The target was a restriction endonuclease type IV Mrr domain-containing protein from Prevotella.

Target sequence: MQIIFNSGWFEYEVAQMVSKWKYAKEIWLNTIYPYNNKYPKNEIDIIVNTGYKLIMIECKTQIYDNTDIDKFNTAVKNYGGLGSKALFITDAKMKPEAIEKCSDNHILSFSMKDFENRQSAQESLFQLLDKELFYINTK

Starting nanobody, numbered sequentially along the chain: QVQLQESGGGLVQAGGSLRLSCAVSGILVSDAFMYWYRQAPGKQRELVAIIQSSGVPSYADSAKGRFTISRDNTKNTVYLQMDNLKPEDTAVYYCNANYLPQRYWGQGTQVTVSS

This is the structural model for those sequences.
């Protein structure tokens, strides 16, 4: 339980940050609500509903090796539908091999540690989300 | 049509420098994750450097401290500056764009470092 709380604060921080993104219509956290049978409880940290697409987000404070990316990729394949997007967010520097692995599996990758502060990280994250999901709601 | 064309390779003595260029058409380099790979004869292709769409660079261990990836968005071109070259850097260097969901490859440019 205490180990879960060490990673749970980052999930909440990411969820709070993404809630400020203009295309986030709904946000579901596996740690706040038991998910219904459609969405597996412990495989996806955050799901963002944009009205058109779901963004599935994995939050990691540390990256032990590339298996974290493999586990997330498997969960996205099992529960993501057409039009869903996957985002891997970490509070650790990503090695280039991990970035490459995310890209090869169509997973957006983002490290909070690439930026001087949380404000600049948030601005860059929103730019990434806009660009990769863009025209999410093309009129 | 997306096209990537590398240039700037050649023969250079150990300790020398080269700058590789990857001219891109059909997509904006600022919208993609841009990669440099290299492949020496008889070896597997290996990652050298990445510049993310945000502009954040990352380097493989073999490149750290000697190579610098950069880009010029107005010329839509990615660069790899290679300093203090060693014979083991001899390879064909490839530019690659990951513009989800597609990956695009250049044809490569030969770099030969003589001792």

All structures here were computed, and each reported effect rests on a prediction model's score for the interface, with nothing measured experimentally.

## Tyr35Arg and Ser54Asn

The first mutant combined Tyr35Arg in CDR1 with Ser54Asn in CDR2 and ranked worse than the starting nanobody. Tyr35 had rested against the target's Glu100 and hydrogen-bonded to its Ser103, while Ser54 had only grazed target Ser124. Arginine might seem a natural partner for a glutamate, but the model could not place this mutant reliably. Losing the aromatic ring was a plausible cause, although the two replacements could not be judged separately. Neither was kept.

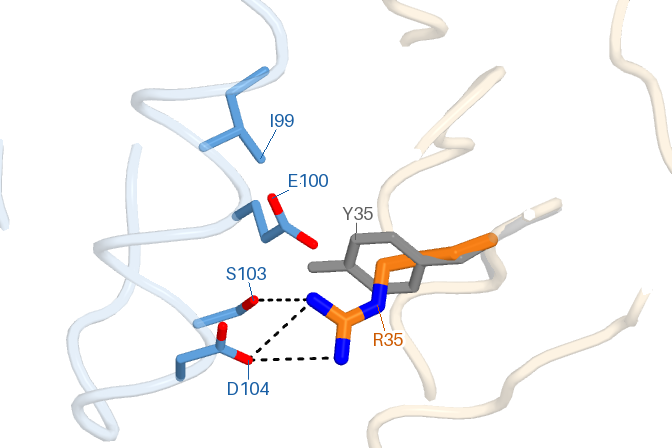
Tyr35Arg near target Ile99, Glu100, Ser103 and Asp104, with the old side chain in gray, the new one in orange and target residues in blue. In every panel, a dashed line is a polar contact in that particular model; a bond that most other predictions lack is treated as absent in the text.

## Phe33Leu

Phe33Leu, in CDR1, was predicted to bind better. The phenylalanine had packed against Ile99 on a target helix, whereas leucine only brushed Ile99 and Ser103. Elsewhere, the nanobody's Asn98 gained a hydrogen bond to target Ser103, so the smaller side chain may have let CDR3 settle against the helix. This mutant became the parent sequence, the base for subsequent replacements.

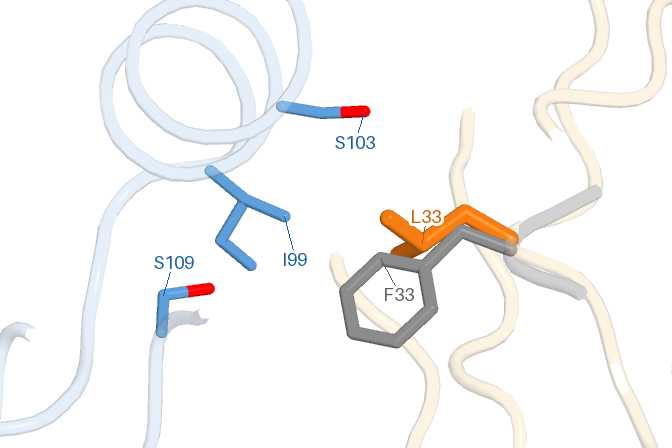
Phe33Leu with target Ile99, Ser103 and Ser109.

## Leu33Asn

Replacing the new leucine, Leu33Asn, left the ranking essentially unchanged. Asparagine made the same glancing contacts with target Ile99 and Ser103. Since a polar side chain of similar size did as well, the earlier gain probably came from shedding bulk more than from leucine's hydrophobicity. Leu33 stayed.

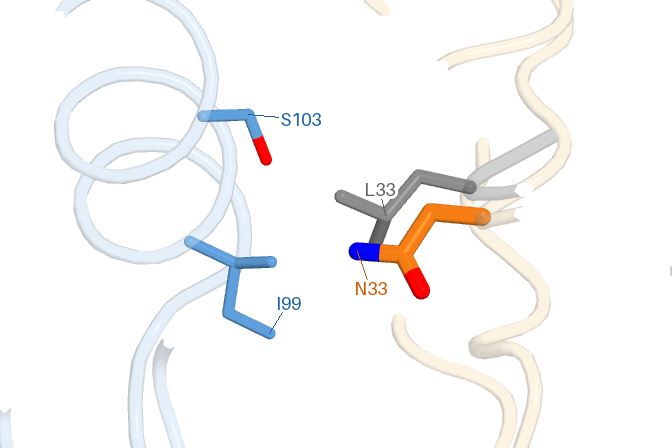
Leu33Asn beside target Ile99 and Ser103.

## Ile50Phe

The CDR2 replacement Ile50Phe was predicted to destabilize the complex severely. Isoleucine had sat against target Pro96 and Ile99, a nonpolar patch on the helix, and with phenylalanine no dependable binding arrangement emerged. The side chain was still hydrophobic, which suggested that the rigid ring was too large for the space. The parent sequence kept Ile50.

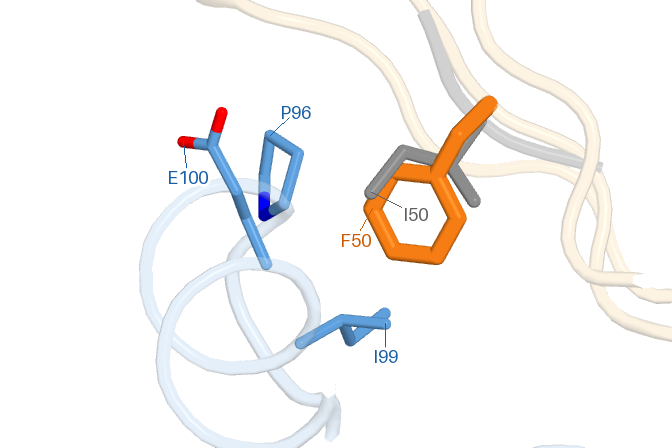
Ile50Phe, overlaid on the parent's pose, with target Pro96, Ile99 and Glu100.

## Tyr99Trp

Tyr99Trp in CDR3 was neutral by the score. Both aromatic residues lay against the target's Tyr135 and formed a hydrogen bond with it. The larger indole apparently reproduced what tyrosine already did and added nothing useful, so it was not adopted.

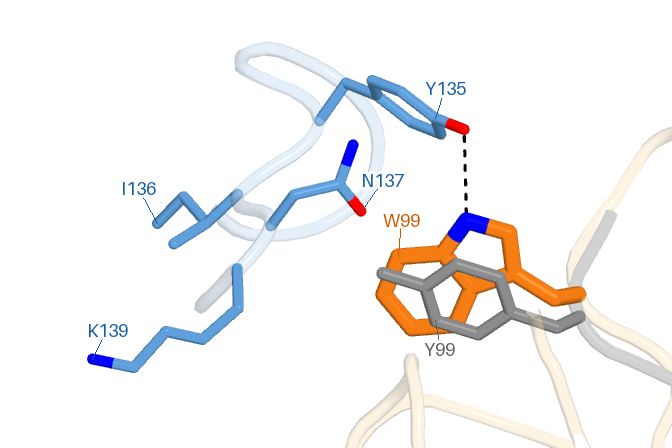
Tyr99Trp with target Tyr135, Ile136, Asn137 and Lys139.

## Leu100Gln

One position further along CDR3, Leu100Gln was predicted to boost binding substantially. Leucine had made only marginal contact with target Ser103 and His106, while glutamine formed a hydrogen bond to the backbone of Ser103. Backbone carbonyls near the end of a helix often lack partners, and an amide side chain can supply one where leucine cannot, which may explain the gain. Gln100 joined Leu33 in the parent sequence.

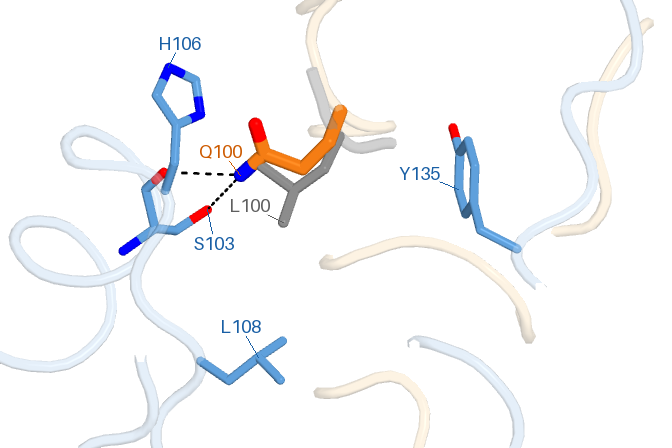
Leu100Gln with target Ser103, His106, Leu108 and Tyr135.

## Ser58Tyr and Arg103Lys

A mutant pairing Ser58Tyr in CDR2 with Arg103Lys in CDR3 was far inferior by the score. Ser58 had touched target Pro96 and hydrogen-bonded to the backbone of Met94. Tyrosine gave up that bond, but spread over the target's Lys93, Met94, Pro96, Ile99 and Asp114 and hydrogen-bonded to the last of these. Lysine preserved arginine's salt bridge to target Asp104.

The contacts did not readily explain so large a drop. Tyrosine may have crowded the site, or lysine may have been a poorer partner than arginine, with its broad guanidinium group. Both replacements were discarded.

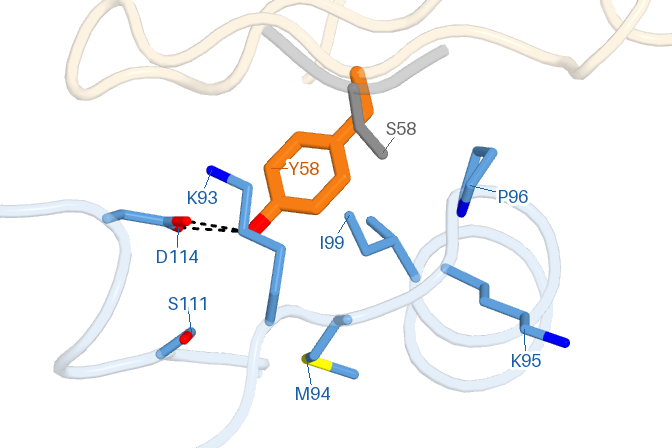
Ser58Tyr with target Lys93, Met94, Lys95, Pro96, Ile99, Ser111 and Asp114.

## Tyr35Asp

Tyr35Asp ranked far worse than the parent sequence. In place of a ring lying against target Glu100, it put one negative charge close to another, and the nanobody shifted on the target. The nanobody's framework Tyr37 lost its packing on Glu100, and target Lys131 lost both its backbone-mediated hydrogen bond with Ser30 and its salt bridge with Asp31 of CDR1. Repulsion, added to the loss of the ring, probably drove this wider disruption. Tyr35 was retained.

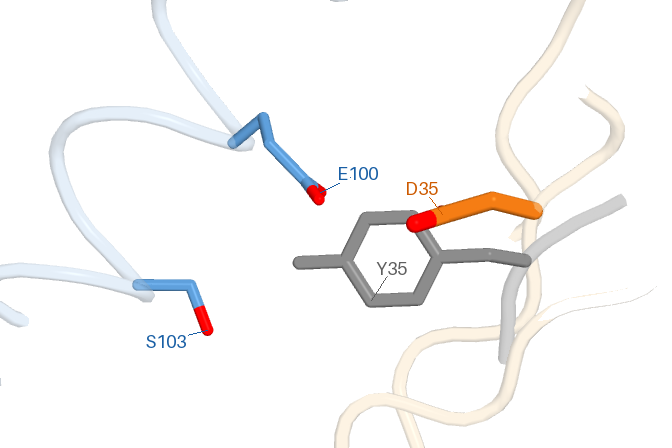
Tyr35Asp next to target Glu100 and Ser103.

## Gln52Met

In CDR2, Gln52Met was predicted to diminish binding sharply. Glutamine had only skimmed target Ile99, Ser109 and Asp114, yet the methionine mutant could not be positioned with confidence. Such light contacts hardly accounted for the effect, though a polar amide may suit the neighborhood of a serine and an aspartate better than a thioether does. Gln52 remained.

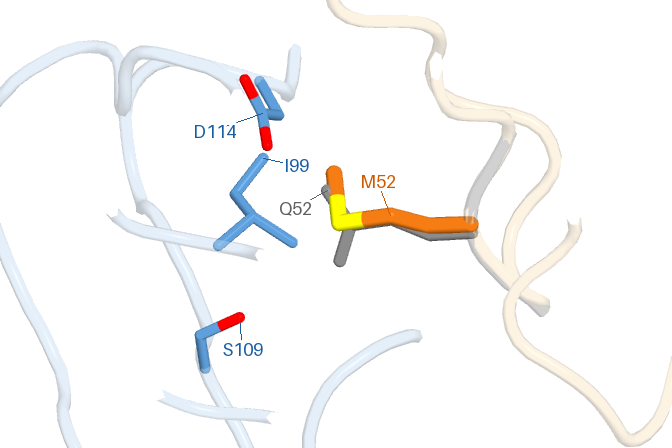
Gln52Met with target Ile99, Ser109 and Asp114.

## Arg103Leu

The Arg103Leu mutant was predicted to bind much worse. This CDR3 arginine had formed a salt bridge with target Asp104, and with leucine the model found no convincing pose. A shorter, uncharged side chain could not make that pairing, which suggested that the bridge helped anchor the loop. The earlier lysine mutant had kept the bridge and still fared badly, but it also carried Ser58Tyr, so whether any positive charge would do was unresolved. The arginine was kept.

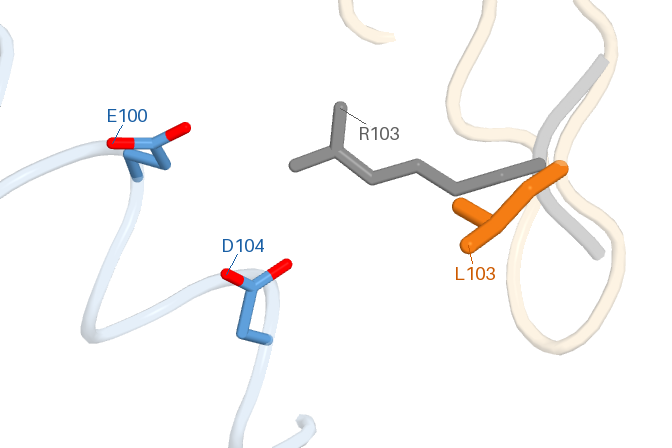
Arg103Leu, superimposed on the parent's pose, with target Glu100 and Asp104.

## Val56Met

Val56Met in CDR2 was inferior by the score. Valine and methionine both packed against the target's Asp114 and Phe115, so the contacts offered no clear reason. A compact, branched residue may simply have fitted there more comfortably than a long, flexible one. The parent sequence was unchanged.

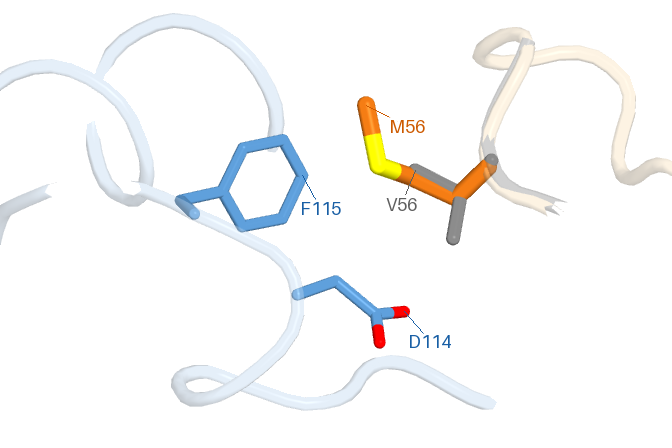
Val56Met against target Asp114 and Phe115.

## Tyr35Phe

Tyr35Phe was predicted to stabilize the complex. Phenylalanine kept the packing against target Glu100, and the nanobody's Gln52 gained a hydrogen bond to target Asp114. Tyrosine's initial hydrogen bond to target Ser103 was already absent in the parent sequence, so its hydroxyl may have had little left to do. Alongside the arginine and aspartate mutants, this pointed to the uncharged ring as the useful feature of position 35. Phe35 was carried forward.

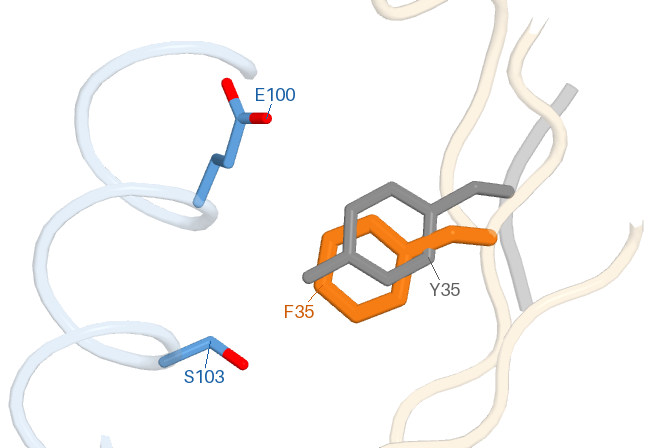
Tyr35Phe with target Glu100 and Ser103.

## Ser30Arg

With Ser30Arg in CDR1, predicted binding was about the same. Both residues made a backbone hydrogen bond with target Lys131. That bond evidently did not depend on the side chain at position 30, and the long arginine found no additional partner. Ser30 was left in place.

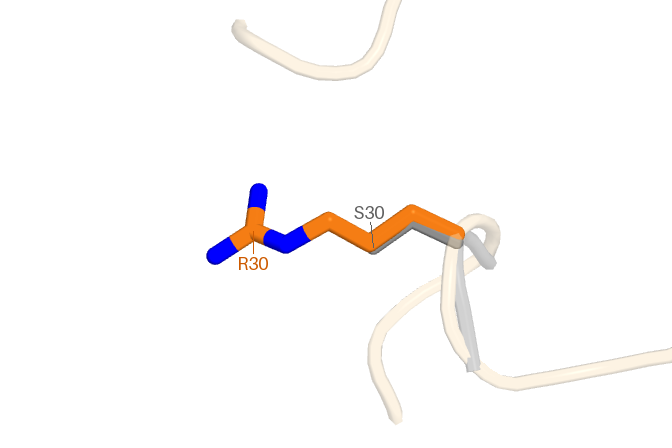
Close-up of Ser30Arg, with no target residue near enough to be drawn.

## Ile50Val

Ile50Val ranked level with the parent sequence. Valine still packed on target Pro96 and Ile99, while the nanobody's Leu47 picked up contact with target Glu97 and its Gln52 with target Ile99. Those additions may have offset the missing methylene group. Position 50 thus seemed to tolerate a little shrinkage much more readily than an aromatic ring. Isoleucine stayed.

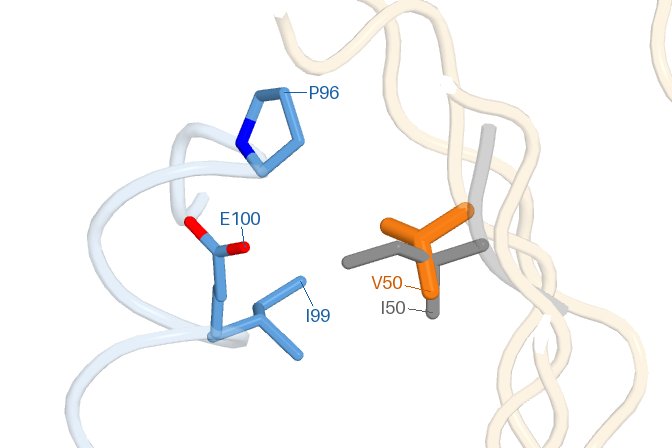
Ile50Val with target Pro96, Ile99 and Glu100.

## Asp31Asn and Pro101Asn

Together, Asp31Asn in CDR1 and Pro101Asn in CDR3 were superior by the score. Asn31 gave up the salt bridge to target Lys131 and only grazed that residue, whereas Asn101 packed against target His106, which proline had scarcely reached. The nanobody's Gln100 traded its packing on His106 for packing on target Tyr135, and Gln52 lost its hydrogen bond to target Asp114.

Removing the proline may have freed CDR3 to fit the target more closely, but neither replacement was tested alone, so neither could take the credit. Both were kept.

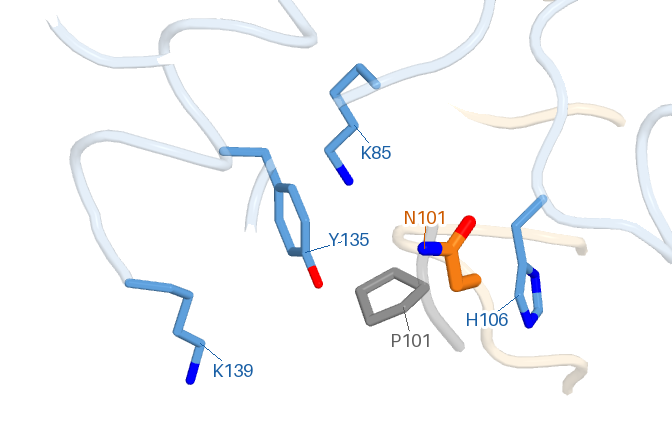
Pro101Asn with target Lys85, His106, Tyr135 and Lys139.

## The resulting nanobody and the target's preferences

That last mutant was the best overall and ranked far better than the start, with a confidently predicted interface. It carried Asp31Asn, Phe33Leu, Tyr35Phe, Leu100Gln and Pro101Asn.

Final sequence: QVQLQESGGGLVQAGGSLRLSCAVSGILVSNALMFWYRQAPGKQRELVAIIQSSGVPSYADSAKGRFTISRDNTKNTVYLQMDNLKPEDTAVYYCNANYQNQRYWGQGTQVTVSS

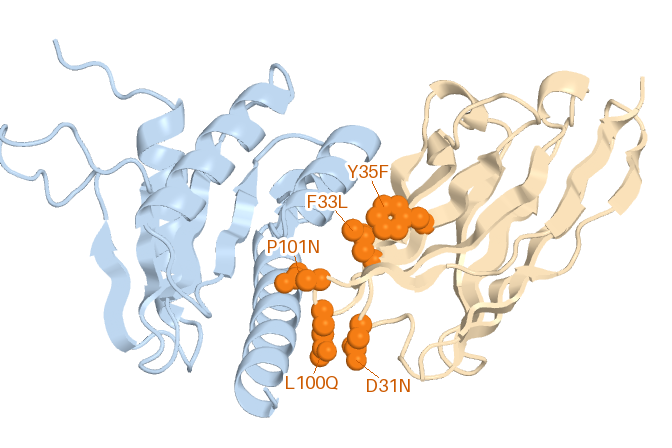
The whole final complex, with the target in pale blue, the nanobody in pale orange and side chains that differ from the start as orange spheres.

The predictions favored a binder that covered the target helix from Pro96 to Asp104 with side chains of well-matched size. Target Pro96 and Ile99 were best met by a compact aliphatic residue, isoleucine or valine, at nanobody position 50, with something smaller than phenylalanine at 33. Target Glu100 was best covered by an uncharged ring at 35, preferably phenylalanine, supported by the untested framework residues Tyr37 and Leu47. In CDR2, the preferred residues remained Gln52, Val56 against target Asp114 and Phe115, and the small Ser58 beside target Pro96.

In CDR3, the predictions favored polar residues: Asn98 hydrogen-bonded to target Ser103, Gln100 and Asn101 ended up against target Tyr135 and His106, and Arg103 paired with target Asp104. Nanobody positions 30 and 99 tolerated the larger residues tried, and the salt bridge from position 31 appeared dispensable.

The changes to avoid, by these predictions, were a negative charge facing target Glu100, an aromatic ring at nanobody position 50, methionine at 52 or 56, and loss of the positive charge opposite target Asp104. Extra contacts alone did not guarantee a better ranking.